Designing a minibinder against a Caudoviricetes tail assembly chaperone

The binder covers a surface made of one of the chaperone's helices, a short second helical patch, and neighbouring loops that carry several acidic side chains. All structures and outcomes here are model predictions, untested by experiment.

Target sequence: MAENNTQNNNTDELQELKRKKEQEQDNTVSRVIRGVNDVFEKYYNFKEIKLDFNIKLRVPNALEQGTINAMRSNYLGGMDLYQSDEIYKAYQMLATIQVVGVEVPDELSDPEKIYNLIPLVRVYDDWIDFLGTFRR

Starting binder: SREERYQRAMRAFARALERLSALLRQGKGLSDPEFREALEEYKRAFARFAGEAKANGLDVRFLYKFFAHVMRQVRRSQ

In silico complex, binder last:
């Protein structure tokens, strides 16, 4: 029956959507709760610029955070308060990656080769959300 | 201990970087004796920090990218 075939197709599509959501949720949960709560891990796929990568960072201690801040300030020439939020986030994230990166994509490692800051800003936003769950 | 050496190296690196960065912001370059001293201290502090970071399991490839960035700043300051 056509209605039964439609219901079967809708059921198959619903099952596929469930599988995709569960996979995305499992990826997120695995990256947030690896049993140590001090490691951020996430997969990114920026299809428009054909860039995909995994990234793994550990939570910095206070000394590491100070070093990260000094490196960002160097990148921004001490003009941190005069930068757009996007520029600040991107260079704060780059410095974070450089100090506490456990697994870091080559594509985000060289500021001279980064022409699109969107990946860094996106990682930064997720990173800040992750840190907020642990009250550093 | 290894953790203590890492922490000392990191503090020295951060101080050396801040000093060199301040001189760069002032427009100083290789013609300035204080700048040359700060640059040599930075190079030494970076080497120690990168070595201790590697010994502590960190991926130091990206610290070297930061080092290259700073060296380009120095070249532009001439």
């Amino acid at each position: 029956m056509a209605e039964n075939n439609t219901q079967n197709n809708n059921t198959d599509e619903l099952q596929e959507l469930k599988r995709k959501k569960e996979q995305e949720q499992d990826n997120t949960v695995s990256r947030v709760i690896r049993g140590v709560n001090d490691v951020f891990e996430k997969y990114y796929n920026f299809k428009e610029i054909k860039l995909d990568f995994n990234i793994k960072l550990r939570v910095p201690n206070a000394l590491e955070q100070g070093t990260i801040n000094a490196m960002r300030s160097n990148y921004l020439g001490g003009m941190d308060l005069y930068q757009s939020d996007e520029i600040y986030k991107a260079y704060q994230m780059l410095a974070t990656i450089q100090v506490v990166g456990v697994e870091v994509p080559d594509e985000l490692s060289d500021p001279e080769k980064i022409y699109n800051l969107i990946p860094l800003v996106r990682v930064y936003d997720d990173w800040i959300d992750f840190l907020g769950t642990f009250r550093r | 201990s290894r953790e203590e050496r890492y922490q000392r190296a990191m503090r020295a690196f951060a101080r050396a970087l801040e000093r060199l960065s301040a001189l760069l912001r002032q427009g100083k370059g290789l013609s300035d004796p204080e700048f040359r001293e700060a640059l040599e201290e930075y190079k030494r502090a970076f080497a120690r920090f990168a070595g201790e970071a590697k010994a502590n399991g960190l991926d130091v490839r990206f610290l070297y990218k930061f080092f290259a960035h700073v060296m380009r700043q120095v070249r532009r300051s001439q």

The 78-residue binder engages mainly through its first and third helices. Each candidate mutates the incumbent, the best design so far, and is compared with it.

Candidate 1. Lys65Val with Val70Leu, both in helix 3, is expected to hurt. Lys65 lies against target Ser109 and Asp110, while valine reaches only Ser109. Position 70 grazes target Asn74 either way. Losing a positive charge beside an aspartate may be the cost, despite a new hydrogen bond from the binder's Asn56 backbone to target Arg58.

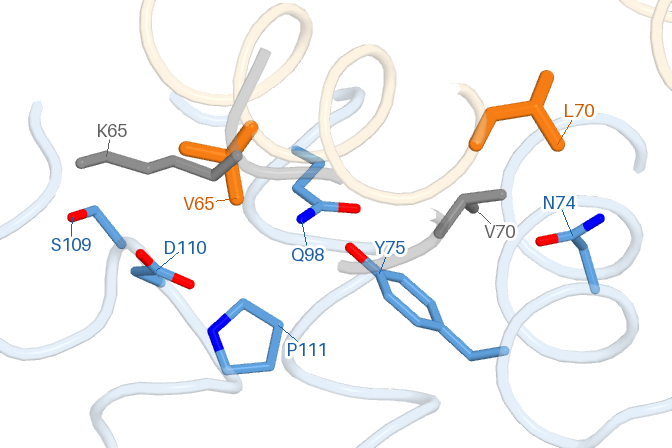
Lys65Val and Val70Leu near target Asn74, Ser109 and Asp110, with old side chains gray, new ones orange and target residues blue. Only one of the repeated predictions is pictured each time, with dashes for its possible hydrogen bonds; the description keeps to bonds found in a majority of the models.

Candidate 2. Phe66Leu with His69Asn is expected to hurt badly. In helix 3, Phe66 rests on target Met71, Asn74, Tyr75 and Gln98, while His69 hydrogen-bonds to Asn74 and touches Tyr75. With both rings replaced, the binder has no reliable placement, and either loss could be responsible.

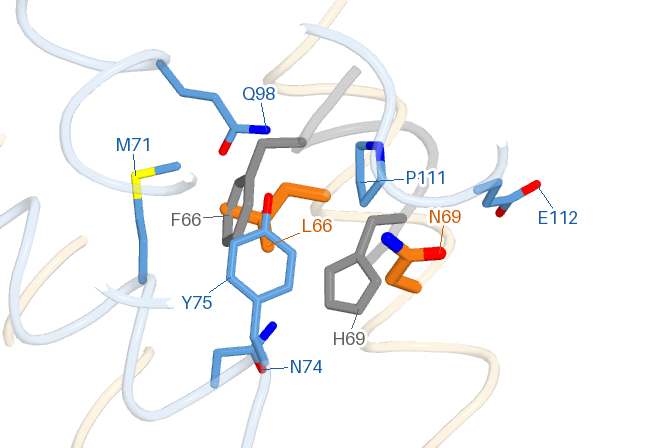
Phe66Leu and His69Asn with target Met71, Asn74, Tyr75 and Gln98.

Candidate 3. Arg72Phe, late in helix 3, is expected to hurt. The arginine forms salt bridges with target Asp110 and Glu112, whereas phenylalanine only brushes Glu112. This acidic loop apparently prefers a positive partner to a neutral ring.

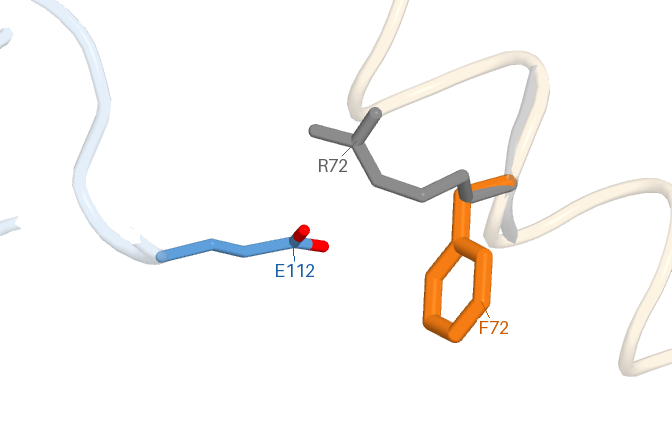
Arg72Phe beside target Glu112.

Candidate 4. Pairing Phe62Val with Phe66Ala is expected to do severe harm. Phe62 covers target Gln98, Val104 and Ser109, one helical turn from Phe66. Shrinking both probably removes too much packing, and no convincing complex emerges.

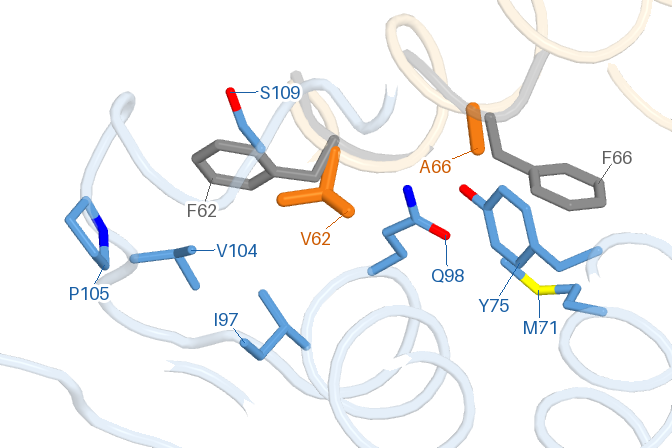
Phe62Val and Phe66Ala among target Met71, Tyr75, Gln98 and Val104.

Candidate 5. Phe62Met with Phe66Leu is also expected to hurt greatly. These replacements keep more hydrophobic bulk, yet the binder's position is again uncertain. Every candidate lacking Phe66 has fared this way, suggesting that its flat ring matters, although it never changes alone.

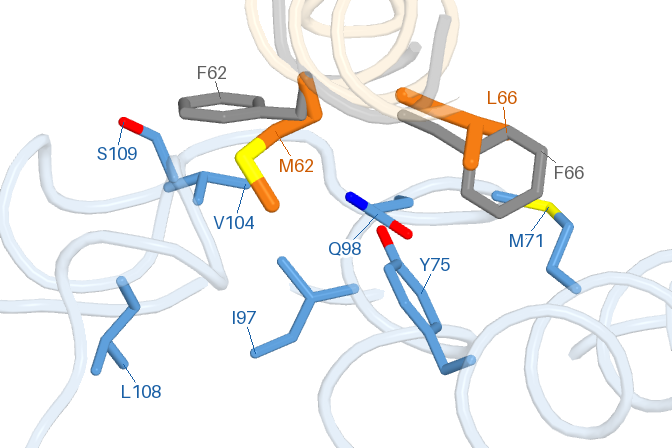
Phe62Met and Phe66Leu among target Met71, Tyr75, Gln98 and Val104.

Candidate 6. Phe62Asp with Arg72Ile is expected to hurt substantially. No dependable arrangement remains to inspect. The pair adds a negative charge near target Asp106 and removes the arginine that pairs with Asp110 and Glu112, both plausibly unfavorable on an acidic surface.

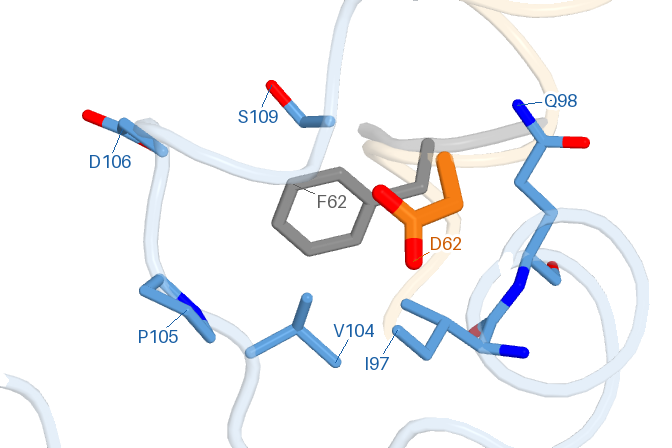
Phe62Asp with target Gln98, Val104, Asp106 and Ser109.

Candidate 7. Leu63Tyr and Lys65Ser together are expected to hurt. Tyrosine keeps the leucine's contact with target Gln98 and reaches Val99, hydrogen-bonding to its backbone. Serine bonds to the target's Ser109 backbone but leaves Asp110. The new bonds may not repay the lost lysine, or tyrosine may fit poorly.

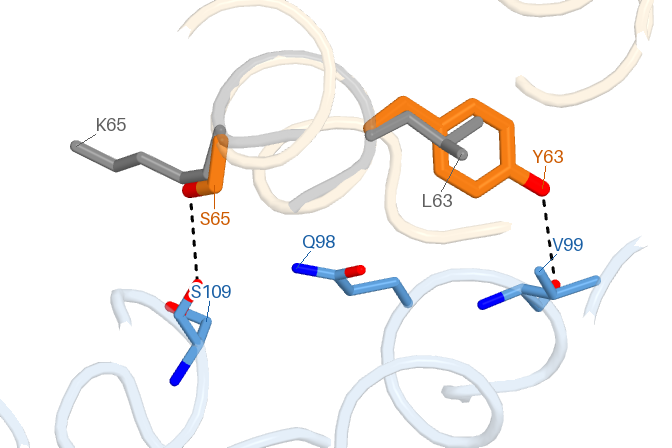
Leu63Tyr and Lys65Ser beside target Gln98, Val99 and Ser109.

Candidate 8. Leu63Ile alone is expected to hurt. Isoleucine makes only glancing contact with target Gln98, and binder Phe13 loses touch with target Met71. The two side chains are isomers, so shape is the likely issue: isoleucine branches closer to the backbone.

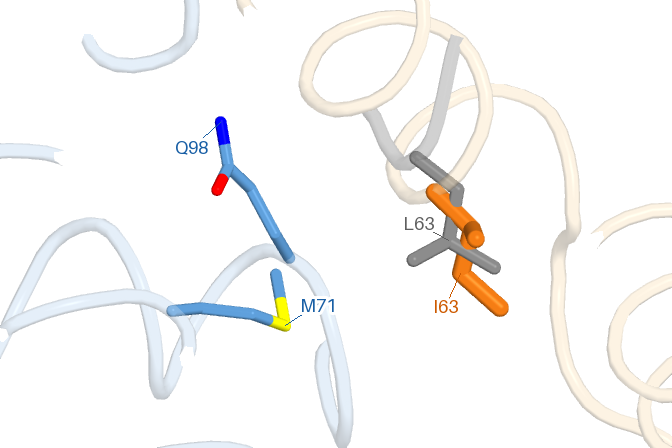
Leu63Ile near target Met71 and Gln98.

Candidate 9. A large setback is expected from Arg25Glu with Gln73Met. Arg25, in helix 1, lies over target Gly77 and Gly78; glutamate retains Gly77 and hydrogen-bonds to the Gly78 backbone. Gln73, in helix 3, bonds to both the backbone and side chain of target Asn74, which methionine merely skims. Those lost bonds are a likely cause, though the charge reversal may contribute.

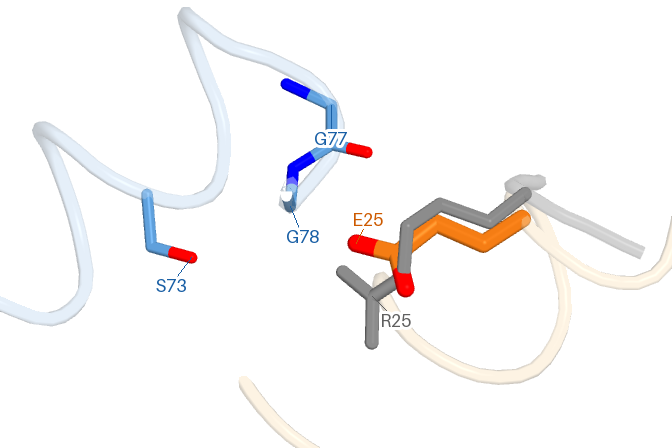
Arg25Glu beside target Ser73, Gly77 and Gly78.

Candidate 10. Leu58Tyr with Phe62Asn is expected to help. In the loop before helix 3, tyrosine keeps the leucine's contact with target Arg58, adds Val100, and hydrogen-bonds to Arg34 and Glu64. Asparagine still meets target Gln98, Val104 and Ser109, and adds a hydrogen bond to Ser109. Both offer polar groups to partly polar surroundings, so either could explain the gain. This becomes the incumbent.

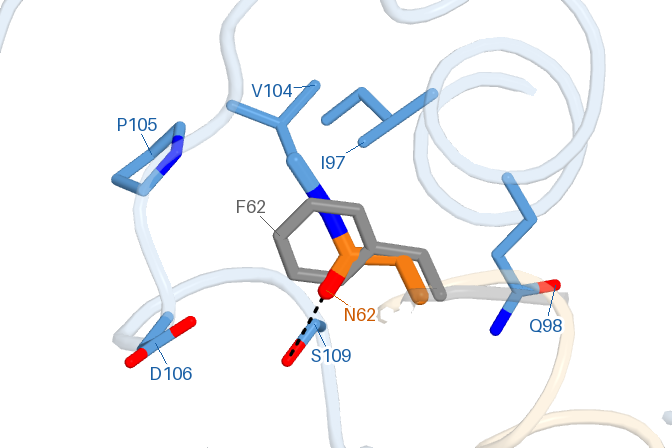
Phe62Asn with target Gln98, Val104 and Ser109.

Candidate 11. Gln7Glu, in helix 1, is expected to help. Both side chains rest on target Leu63, and the only new contact is between binder Asp59 and target Val104. The contacts do not clearly explain the gain. Glu7 joins Tyr58 and Asn62 in the incumbent.

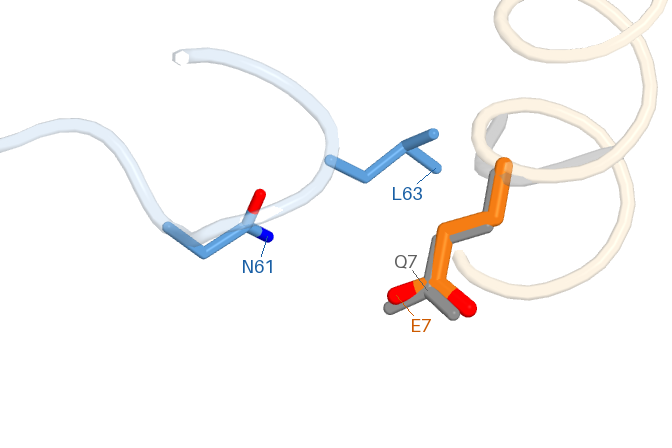
Gln7Glu near target Asn61 and Leu63.

Candidate 12. Lys43Gln with the reversion Asn62Phe is expected to hurt. Position 43, in helix 2, has no lasting target contact either way. Phenylalanine extends its reach to target Ile97, Pro105 and Leu108, and binder Leu63 gains contact with target Gln98. More contact is not necessarily better: this site may prefer a small polar residue, though Lys43Gln could act indirectly.

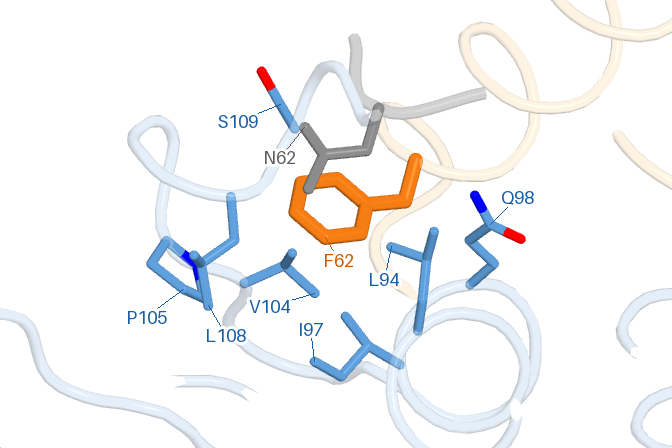
Asn62Phe among target Ile97, Gln98, Val104, Pro105, Leu108 and Ser109.

Candidate 13. Leu17Trp with Asp59Tyr is expected to hurt severely. Leu17, in helix 1, sits against target Ala70, Met71 and Asn74. The loop residue Asp59 touches target Val102 and Val104 and shares a backbone hydrogen bond with Gly101. Either large ring might crowd its site, and the binder finds no trustworthy position.

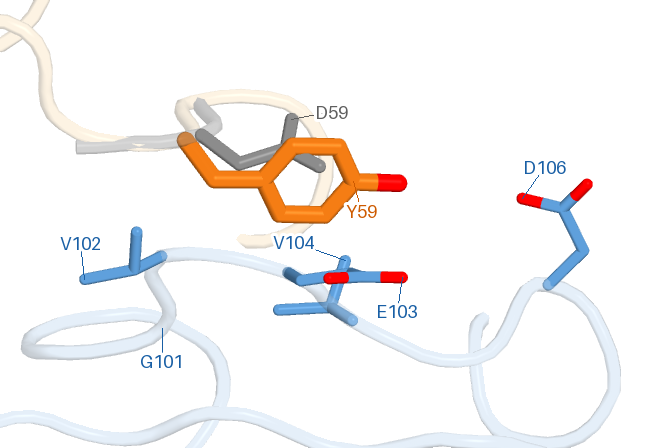
Asp59Tyr beside target Gly101, Val102 and Val104.

Candidate 14. Phe13Met, in helix 1, is expected to make little difference. Phenylalanine touches target Thr67 and Met71, while methionine scarcely reaches Thr67. That packing seems dispensable here, but with no gain the incumbent keeps Phe13.

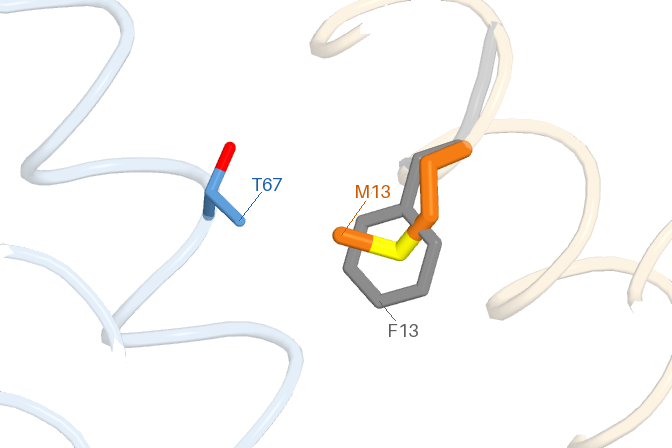
Phe13Met next to target Thr67.

Candidate 15. Combining Glu7Met with Asn62Tyr is expected to hurt. Methionine still rests on target Leu63. Tyrosine keeps asparagine's neighbours and hydrogen-bonds to the target's Val104 backbone. Binder Lys65 gains contact with target Asp110, but binder Asp59 loses target Val102 and Val104. The ring may displace the binder's loop, although giving up the helpful Glu7 could also account for the result.

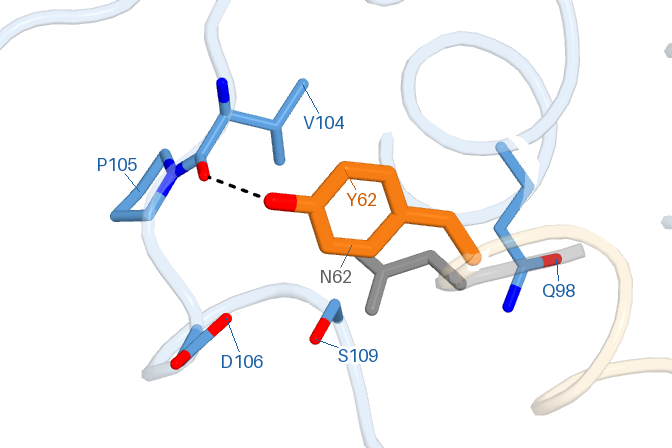
Asn62Tyr with target Gln98, Val104 and Ser109.

Candidate 16. Met10Ala with Ala14Val, a turn apart in helix 1, is expected to help. Methionine spans target Leu63, Glu64 and Thr67; alanine keeps only Leu63. Valine, however, settles onto target Thr67 and Ala70, where alanine hardly reached Thr67. Binder Phe49 now meets target Thr67 and binder Leu63 meets target Met71, while binder Glu18 and Asp59 lose target Ala70 and Val104, respectively. Shifting bulk along the helix may seat it better. Both mutations are kept.

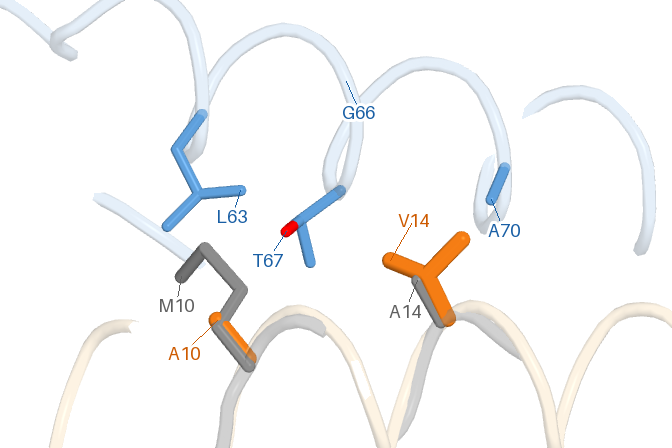
Met10Ala and Ala14Val along target Leu63, Gly66, Thr67 and Ala70.

The best design overall is candidate 16, carrying Gln7Glu, Met10Ala, Ala14Val, Leu58Tyr and Phe62Asn. It is expected to be far better than the start, and its interface is predicted with confidence.

Final binder: SREERYERAARAFVRALERLSALLRQGKGLSDPEFREALEEYKRAFARFAGEAKANGYDVRNLYKFFAHVMRQVRRSQ

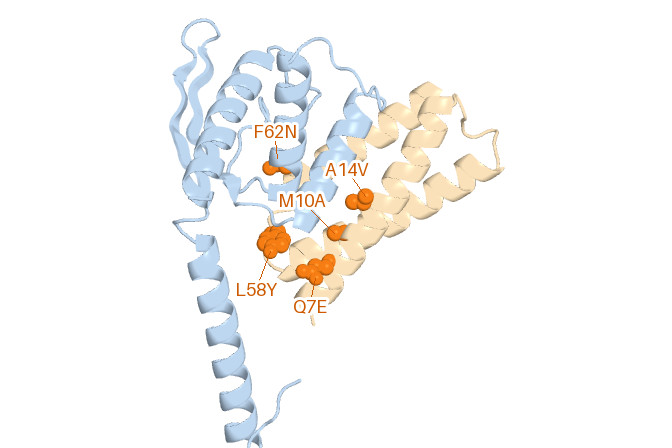
The final complex, with the target pale blue, the binder pale orange and side chains differing from the start as orange spheres.

The predictions favor well-fitted hydrophobic packing on the target's helix around Thr67, Ala70 and Met71. The binder supplies it with Val14 (tested only alongside Ala10), Leu17, Leu63 and the ring of Phe66, which also meets target Tyr75. Position 13 tolerates methionine. Target Asn74 draws hydrogen bonds from binder Ser21, His69 and Gln73, while the acidic loop suits positive side chains, with binder Lys65 pairing with target Asp106 and binder Arg72 with target Glu112. The favored binder also has glutamate at 7, tyrosine at 58 and a small, neutral, polar residue at 62.

The predictions argue against isoleucine at binder position 63 and against trading Arg72 for a hydrophobic residue. With less certainty, because these changes come in pairs, they discourage replacing Lys65, Phe66, His69 or Gln73, putting an acid at 25 or 62, and placing large rings at 17, 59 or 62.